# A two-helix minibinder against a DUF3224 protein

The target, a DUF3224 domain-containing protein from Nitrospirota: MRFRRSIVPTVFLLVMSMGLFYEAEAKTVAAGHATVSWKGQGVIDDLGDGYRAFSGTITGTLLVKHLPEGSAPAQIHAGKIDCQAVFRISETNEERHTALCIVRAHEGKDLAYGEMRCAGKKHECKGEFTWVWGRGGFKGITGTTPYVGGIFIEDQKEGRIYGSAHWPEMTYSLP

The starting binder: DERRRRRMRFMMRHLRMFMRFMDKLKEEFEERKENDDGDDDEDEEDLQEFFMPMLFHFFRIMAEIMDD

Here is the predicted structure of the unmutated complex.
């Protein structure tokens, strides 16, 4: 009789299920509508098959139209955002963007890292921004929030781009 | 072929820029460590939790560029 060996998978599933319900109450922050104005510097190369790609650094300023006060322990009103980004665009203006971004608030005391991915065309790229890691007031940050961005090539030879982006409703969760 | 060579060159440039970005973050973490009399263990754990997702992101982008 292999009863004891049959029980192990069942107990494991029950423990995993109970673990999923055992989460401490997280506080969700609805920070409001956020906008970014940014500039980028890097290289723009022809990848063949009608694609061009940018790789480089994006730096910008984040501004948040905040929801009523008292909703979160660490609030972002204004901040600096720095990203390492790859942007690809086809000759038919179809776009795919990805970025690793560091958001710094409160004179650099609070730092959060997130990942952005979007797709679209004609300088409108829709997707999501996912909070991955944080320090200071953002320690334990998680969540995914809608993102819309636009990128324009200012000078292909010099590798300069510019653009803007926004979160229609920037949200994140803190422990 | 020529398409593969173009994409490889772009990926090498992307690698260089990615490493530079990572180096700047490491320097920022080291500066805060020097100015913070607090918990050094937390800072090292933060670096590991921080670098692994960035490495996965980098490899994912490399794969996507080669598949385009």
């Amino acid at each position: 009789m292999r009863f004891r060996r049959s029980i192990v998978p069942t107990v494991f599933l029950l423990v995993m299920s109970m673990g999923l319900f055992y989460e401490a109450e997280a506080k969700t922050v609805a920070a409001g509508h956020a906008t970014v104005s940014w500039k980028g510097q890097g290289v723009i190369d022809d990848l063949g098959d009608g694609y061009r790609a940018f790789s480089g650094t994006i730096t910008g300023t984040l501004l948040v139209k905040h929801l009523p006060e008292g909703s979160a322990p660490a609030q972002i009103h204004a901040g600096k955002i720095d990203c390492q980004a790859v942007f690809r665009i086809s000759e038919t203006n179809e776009e795919r963007h990805t970025a690793l971004c560091i958001v710094r608030a409160h004179e650099g005391k609070d730092l959060a890292y997130g990942e952005m991915r979007c797709a679209g065309k004609k300088h409108e790229c829709k997707g999501e921004f996912t909070w991955v890691w944080g320090r200071g007031g953002f320690k334990g940050i998680t969540g995914t929030t809608p993102y819309v961005g636009g990128i324009f090539i200012e000078d292909q030879k010099e590798g300069r781009i510019y653009g803007s982006a926004h979160w229609p409703e920037m949200t994140y969760s803190l422990p | 072929d020529e398409r593969r060579r173009r994409r490889m060159r772009f990926m090498m440039r992307h690698l260089r820029m990615f490493m530079r970005f990572m180096d700047k973050l490491k320097e920022e973490f080291e500066e805060r460590k020097e100015n913070d009399d607090g918990d050094d263990d937390e800072d090292e754990e933060d670096l590991q939790e921080f670098f692994m997702p960035m490495l996965f992101h980098f490899f994912r982008i490399m794969a996507e560029i080669m598949d385009d």

The site is a face of strands, where the target's Leu47, Val86, Leu100, Ile102, Tyr113 and Trp133 lie among charged side chains. The binder lays two helices across it. Every structure and effect we discuss is computed, not measured.

## The second helix and the charged rim

Our first mutant has glutamate in place of both Asp46 and His57, second-helix residues resting on target Trp133 and Leu100, respectively. Should the binder carry these swaps, its predicted affinity will rise. Both contacts survive, and salt bridges appear from Glu46 to target Arg135 and from Glu57 to target Arg117. Pairing those arginines plausibly outweighs Glu57's closeness to target Glu115. We carry both swaps forward.

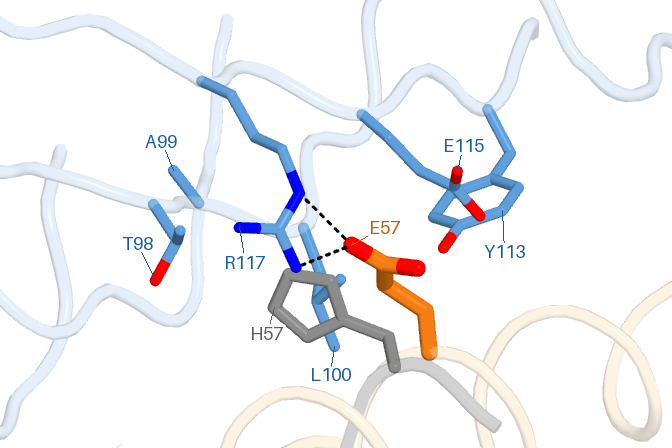
Glutamate in place of His57 near target Leu100, Glu115 and Arg117, with the old side chain gray, the new orange and the target blue. Here and below, any dashes link polar atoms that lie close in one sampled model; the discussion ignores those that don't recur across predictions.

Next come valine in place of Arg3, proline for Arg6, asparagine for Phe29 and lysine for Glu64. The arginines pair with target Asp49 and Asp46, Phe29 lies against target Trp133 and Arg135, and Glu64 bridges target Arg88 and Arg117. Predicted binding seems far weaker than for the best design so far. Those salt bridges vanish and Asn29 makes little contact, so several losses may add up.

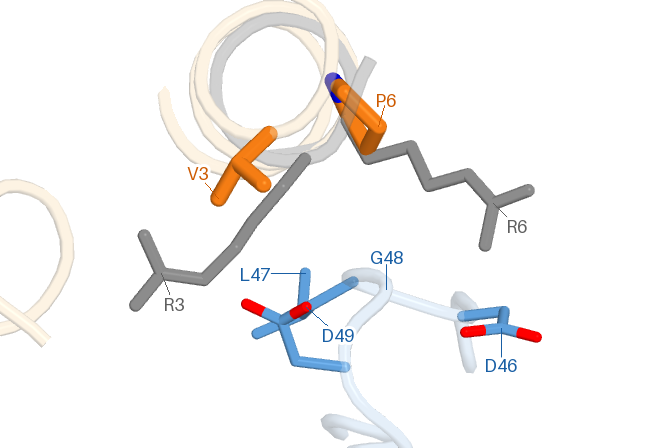
Proline in place of Arg6 and valine in place of Arg3, beside target Asp46, Leu47 and Asp49.

Now, when it comes to glutamate in place of Gly38, in a loop clear of the target, and lysine for Arg60, near target Arg117, modelled binding stays about where it was. Glu38 finds no partner and Lys60 keeps the same like-charge neighbour. We keep neither.

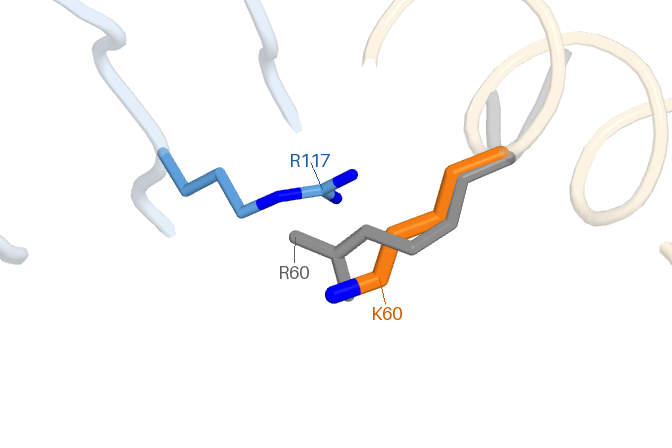
Lysine in place of Arg60, near target Arg117.

## The first helix and its neighbours

Take phenylalanine in place of Arg6, aspartate for Met17, tyrosine for Glu28 and asparagine for Glu42. Arg6 pairs with target Asp46, Met17 covers target Val43 and Ser55, Glu28 pairs with target Arg104, and Glu42 grazes target Lys139. Should these be adopted, we expect the target to be held more weakly. Phe6 and Tyr28 still pack but form no salt bridges, while Asp17 offers little contact and may be costly to bury.

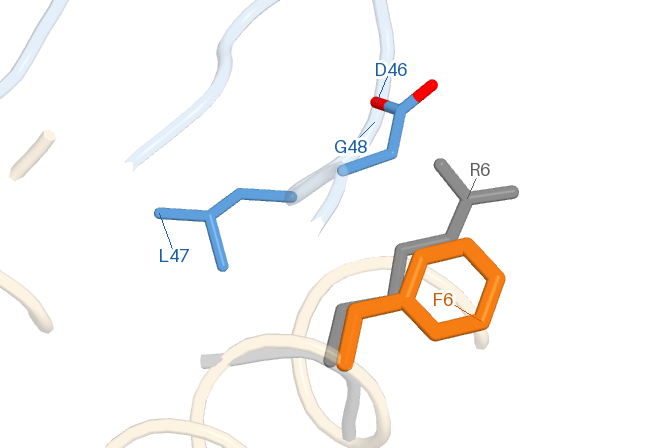
Phenylalanine in place of Arg6, beside target Asp46 and Leu47.

The next mutant has aspartate in place of Arg6, methionine for Phe18, leucine for Phe58 and tyrosine for Arg60. Arg6 and Arg60 sit as before, Phe18 touches target Gln84 and Leu100, and Phe58 brushes that leucine. With these swaps, predicted affinity falls sharply. Met18 keeps both contacts, Leu58 has none, and Tyr60 leans on target Arg117. Asp6 puts negative charge near the target's acidic stretch, so repulsion is one suspect.

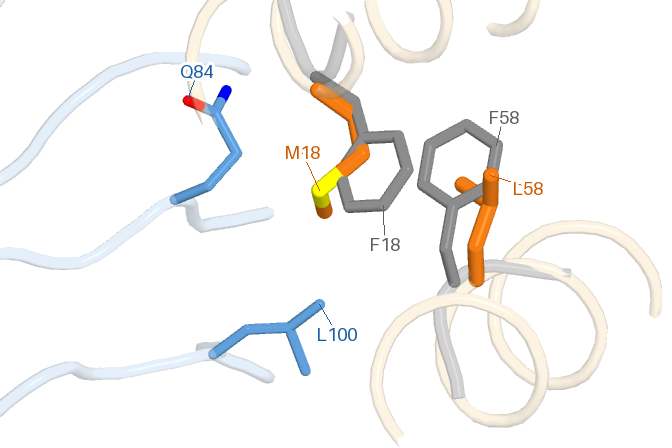
Methionine in place of Phe18 and leucine in place of Phe58, near target Gln84 and Leu100.

Consider glycine in place of Phe18, phenylalanine for Arg32, alanine for Phe50 and glutamate for Asp68. Phe18 rests on target Gln84 and Leu100, Arg32 hydrogen-bonds to target Gly108's backbone, Phe50 spans target Ile102, Tyr113 and Trp133, and Asp68 pairs with target Arg88 and Arg96. Computed binding seems far weaker. Phe32 lies against target Arg135, Glu68 has no partner, and Gly18 and Ala50 retain little packing. Removing two rings probably hollows out the interface.

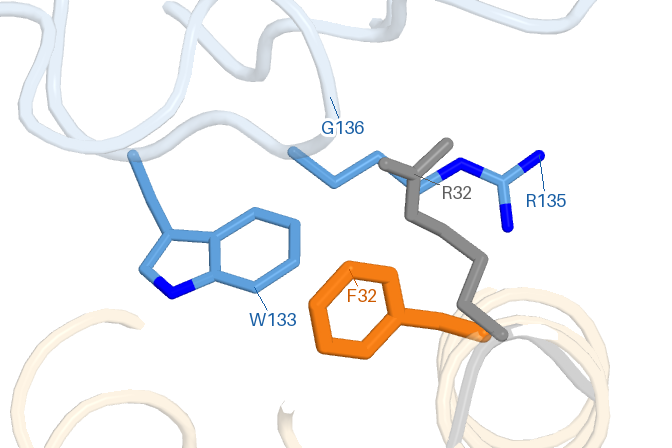
Phenylalanine in place of Arg32 near target Trp133 and Arg135, with the old binder laid onto the new pose.

Then we have isoleucine in place of Arg7, asparagine for Phe21, leucine for Ile61 and arginine for Glu64. The originals respectively meet the target's Leu47; Asp82, Cys83, Gln84 and Ile102; Val86 and Thr98; and Arg88 and Arg117. Here modelled binding gets much worse. No reliable placement emerges, so we have no new contacts to read. The lost ring and reversed charge are plausible causes.

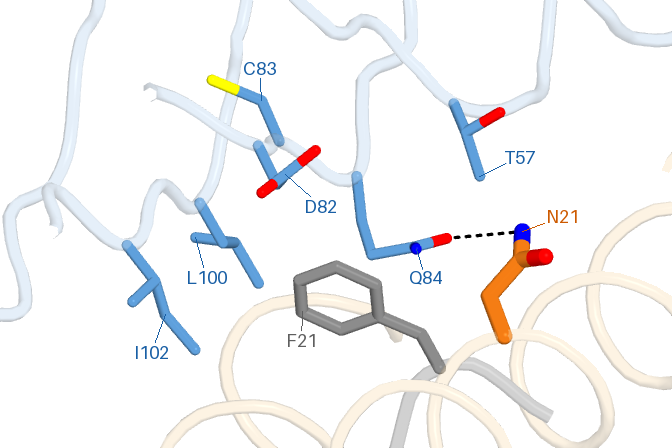
Asparagine in place of Phe21, with target Asp82, Cys83, Gln84 and Ile102.

## The hydrophobic contacts

Now take leucine in place of both Arg6 and Phe50, methionine for Arg32 and alanine for Met54. The first three sit as described, and Met54 touches target Tyr113. Should these be adopted, the target is predicted to be held about equally tightly. Leu6 keeps target Leu47, Leu50 keeps target Tyr113 and Trp133, Met32 meets target Arg135, and Ala54 makes only slight contact. Nonpolar replacements apparently suffice here, but none is carried forward.

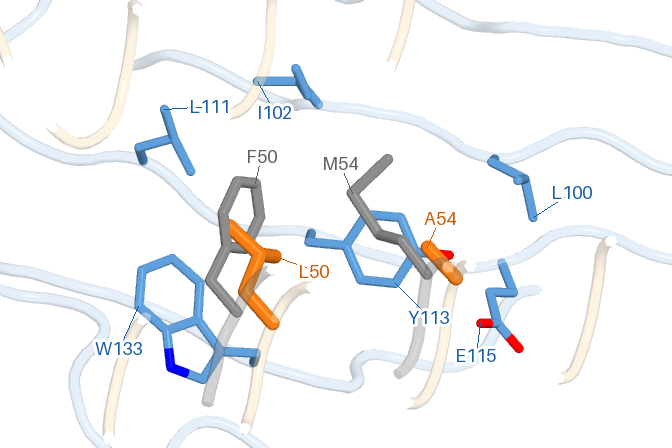
Leucine in place of Phe50 and alanine in place of Met54, near target Ile102, Tyr113 and Trp133.

This mutant has tryptophan in place of Phe10, glutamate for Arg32, valine for Phe50 and aspartate for Arg60. Phe10 nestles among target Asp45, Leu47, Ala53, Phe54, Ser55 and Val86, and the others sit as before. Should the binder carry these, its expected affinity will fall. Trp10 hydrogen-bonds to target Ala53's backbone but loses Leu47, Phe54 and Val86, suggesting a poorer fit. Val50 still packs, while neither new acid forms a salt bridge.

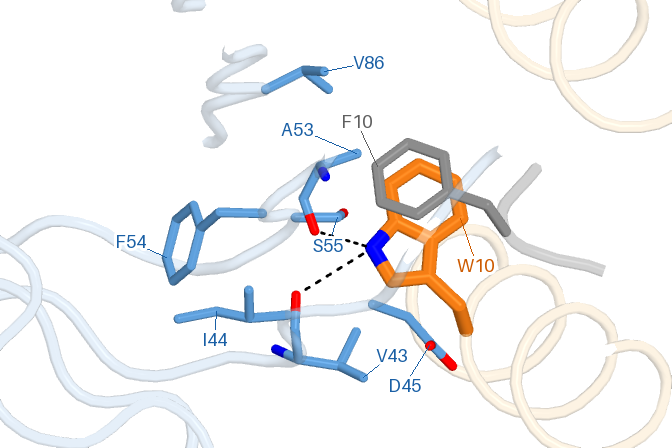
Tryptophan in place of Phe10, among target Asp45, Ala53, Ser55 and Val86.

Next are lysine in place of Arg7, serine for Glu49, phenylalanine for Met54 and glutamine for Asp68. In order, the originals touch the target's Leu47, Trp133 (lightly), Tyr113, and Arg88 with Arg96. Predicted binding strength seems far lower. Lys7 and Ser49 make little or no contact, and Gln68 trades its salt bridges for target Tyr51. Phe54 reaches target Leu100 while the binder's Phe18 loses it, perhaps through crowding.

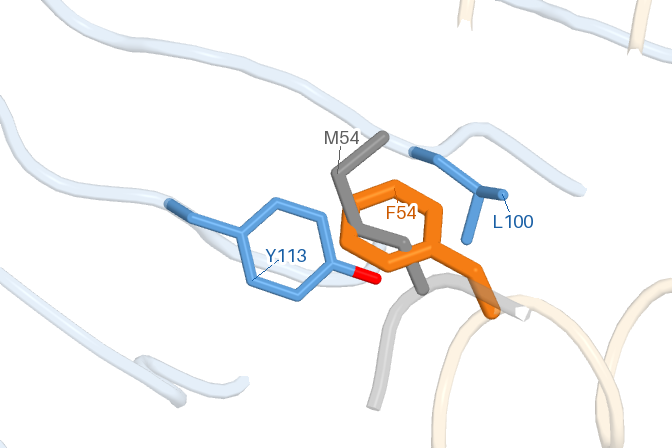
Phenylalanine in place of Met54, beside target Leu100 and Tyr113.

When it comes to asparagine in place of Phe18, which lies on target Gln84 and Leu100, and phenylalanine for Met54, on target Tyr113, computed binding gets worse. Asn18 only grazes Gln84, and Phe54 exchanges Tyr113 for Leu100. The added ring apparently cannot make up for the missing one, though either swap could be responsible.

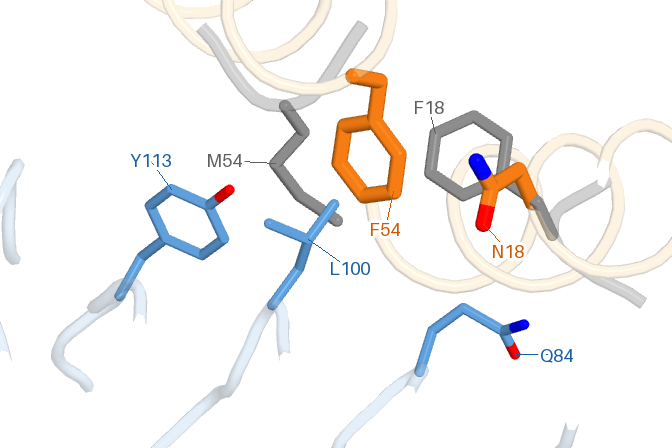
Phenylalanine in place of Met54 and asparagine in place of Phe18, near target Gln84, Leu100 and Tyr113.

Now we put arginine in place of Asp36, glutamate for Gly38, leucine for Phe50 and valine for Ile65. The first two have no lasting target contact, Phe50 covers target Ile102, Tyr113 and Trp133, and Ile65 skims target Val86 and Arg88. With these, the target is expected to be held more tightly. Arg36 and Glu38 remain free, Leu50 gives up Ile102, and Val65 settles against Arg88. Smaller side chains may seat the second helix better, but the contacts don't clearly explain the gain. All four go forward.

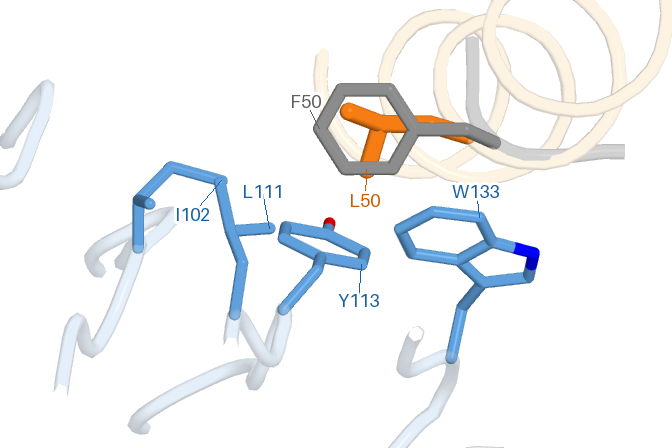
Leucine in place of Phe50, near target Ile102, Tyr113 and Trp133.

## The edges of the site

Should the binder carry lysine in place of Gln48, which is clear of the target, and valine for Ile61, on target Val86 and Thr98, its predicted affinity will hold roughly steady. Lys48 stays free and Val61 keeps both contacts, so the extra carbon seems dispensable. The best design so far stands.

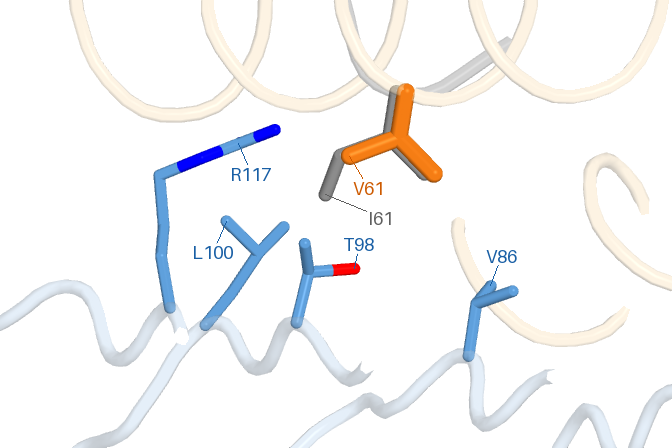
Valine in place of Ile61, near target Val86 and Thr98.

Next is leucine in place of Arg6, which meets target Asp46 and Leu47, with lysine for Arg60, against target Arg117. Modelled binding seems level with the best design so far. Lys60 behaves like arginine, and Leu6 keeps only Leu47, again suggesting that this salt bridge is expendable. Neither is kept.

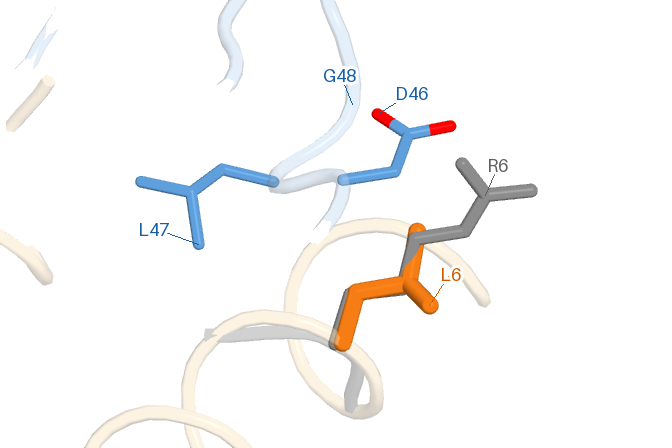
Leucine in place of Arg6, beside target Asp46 and Leu47.

With lysine in place of Arg13, paired with target Asp45, and glutamate for Asp68, paired with target Arg88, predicted binding stays about where it was. Both bridges persist, Lys13 adds target Val43, and Glu68 adds target Arg96. Preserving the charges seems enough, and we keep neither swap.

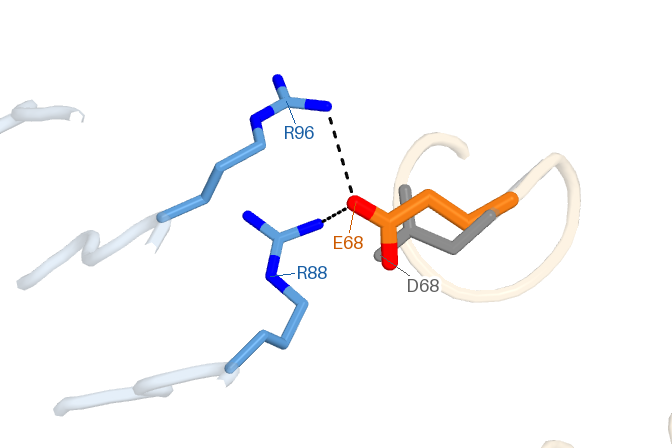
Glutamate in place of Asp68 near target Arg88 and Arg96, with the old binder laid onto the new pose.

Take isoleucine in place of Glu57 and aspartate for Glu64. Both glutamates pair with target Arg117, and Glu64 also with target Arg88. Should these be adopted, we expect the target to be held far more weakly. Ile57 still packs against target Leu100 and Glu115 but cannot form a salt bridge. The shorter Asp64 keeps its bridge to Arg117, with only a backbone hydrogen bond to Arg88. Both charge and reach probably matter here.

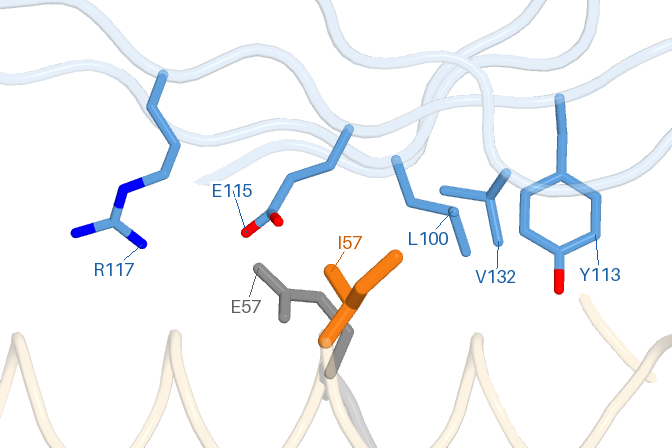
Isoleucine in place of Glu57, near target Leu100, Glu115 and Arg117.

## The whole interface

The best design overall carries Glu46, Glu57, Arg36, Glu38, Leu50 and Val65, and is predicted to bind far better than the start: DERRRRRMRFMMRHLRMFMRFMDKLKEEFEERKENRDEDDDEDEEELQELFMPMLFEFFRIMAEVMDD

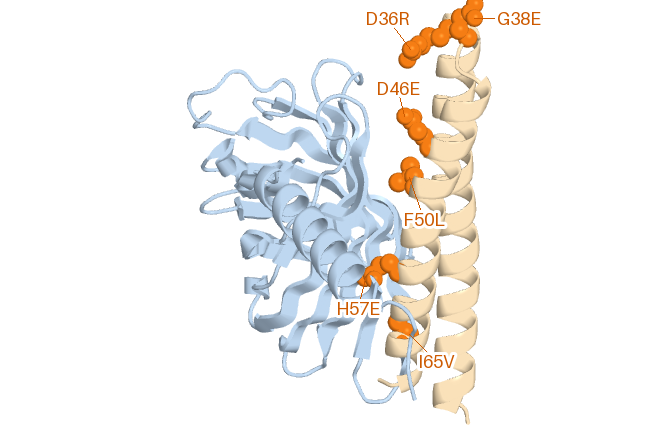
The final complex, with the target pale blue, the binder pale orange and side chains that differ from the start as orange spheres.

So what does this target want? Since the swaps came in groups, each lesson is an inference. The predictions favor keeping the binder's Phe10, Phe18 and Phe21 over the strands, and a leucine-sized side chain at position 50 against target Tyr113 and Trp133. They favor glutamates at 57 and 64 for target Arg117 and Arg88, glutamate at 46 near target Arg135, an acid at 68, and positive charge facing target Asp45 and Asp49.

There appears to be room for leucine at binder position 6, lysine at 13 or 60, and valine at 61. The predictions argue against positive charge at 64, aspartate or proline at 6, phenylalanine at 54, and small or polar replacements for the first helix's rings.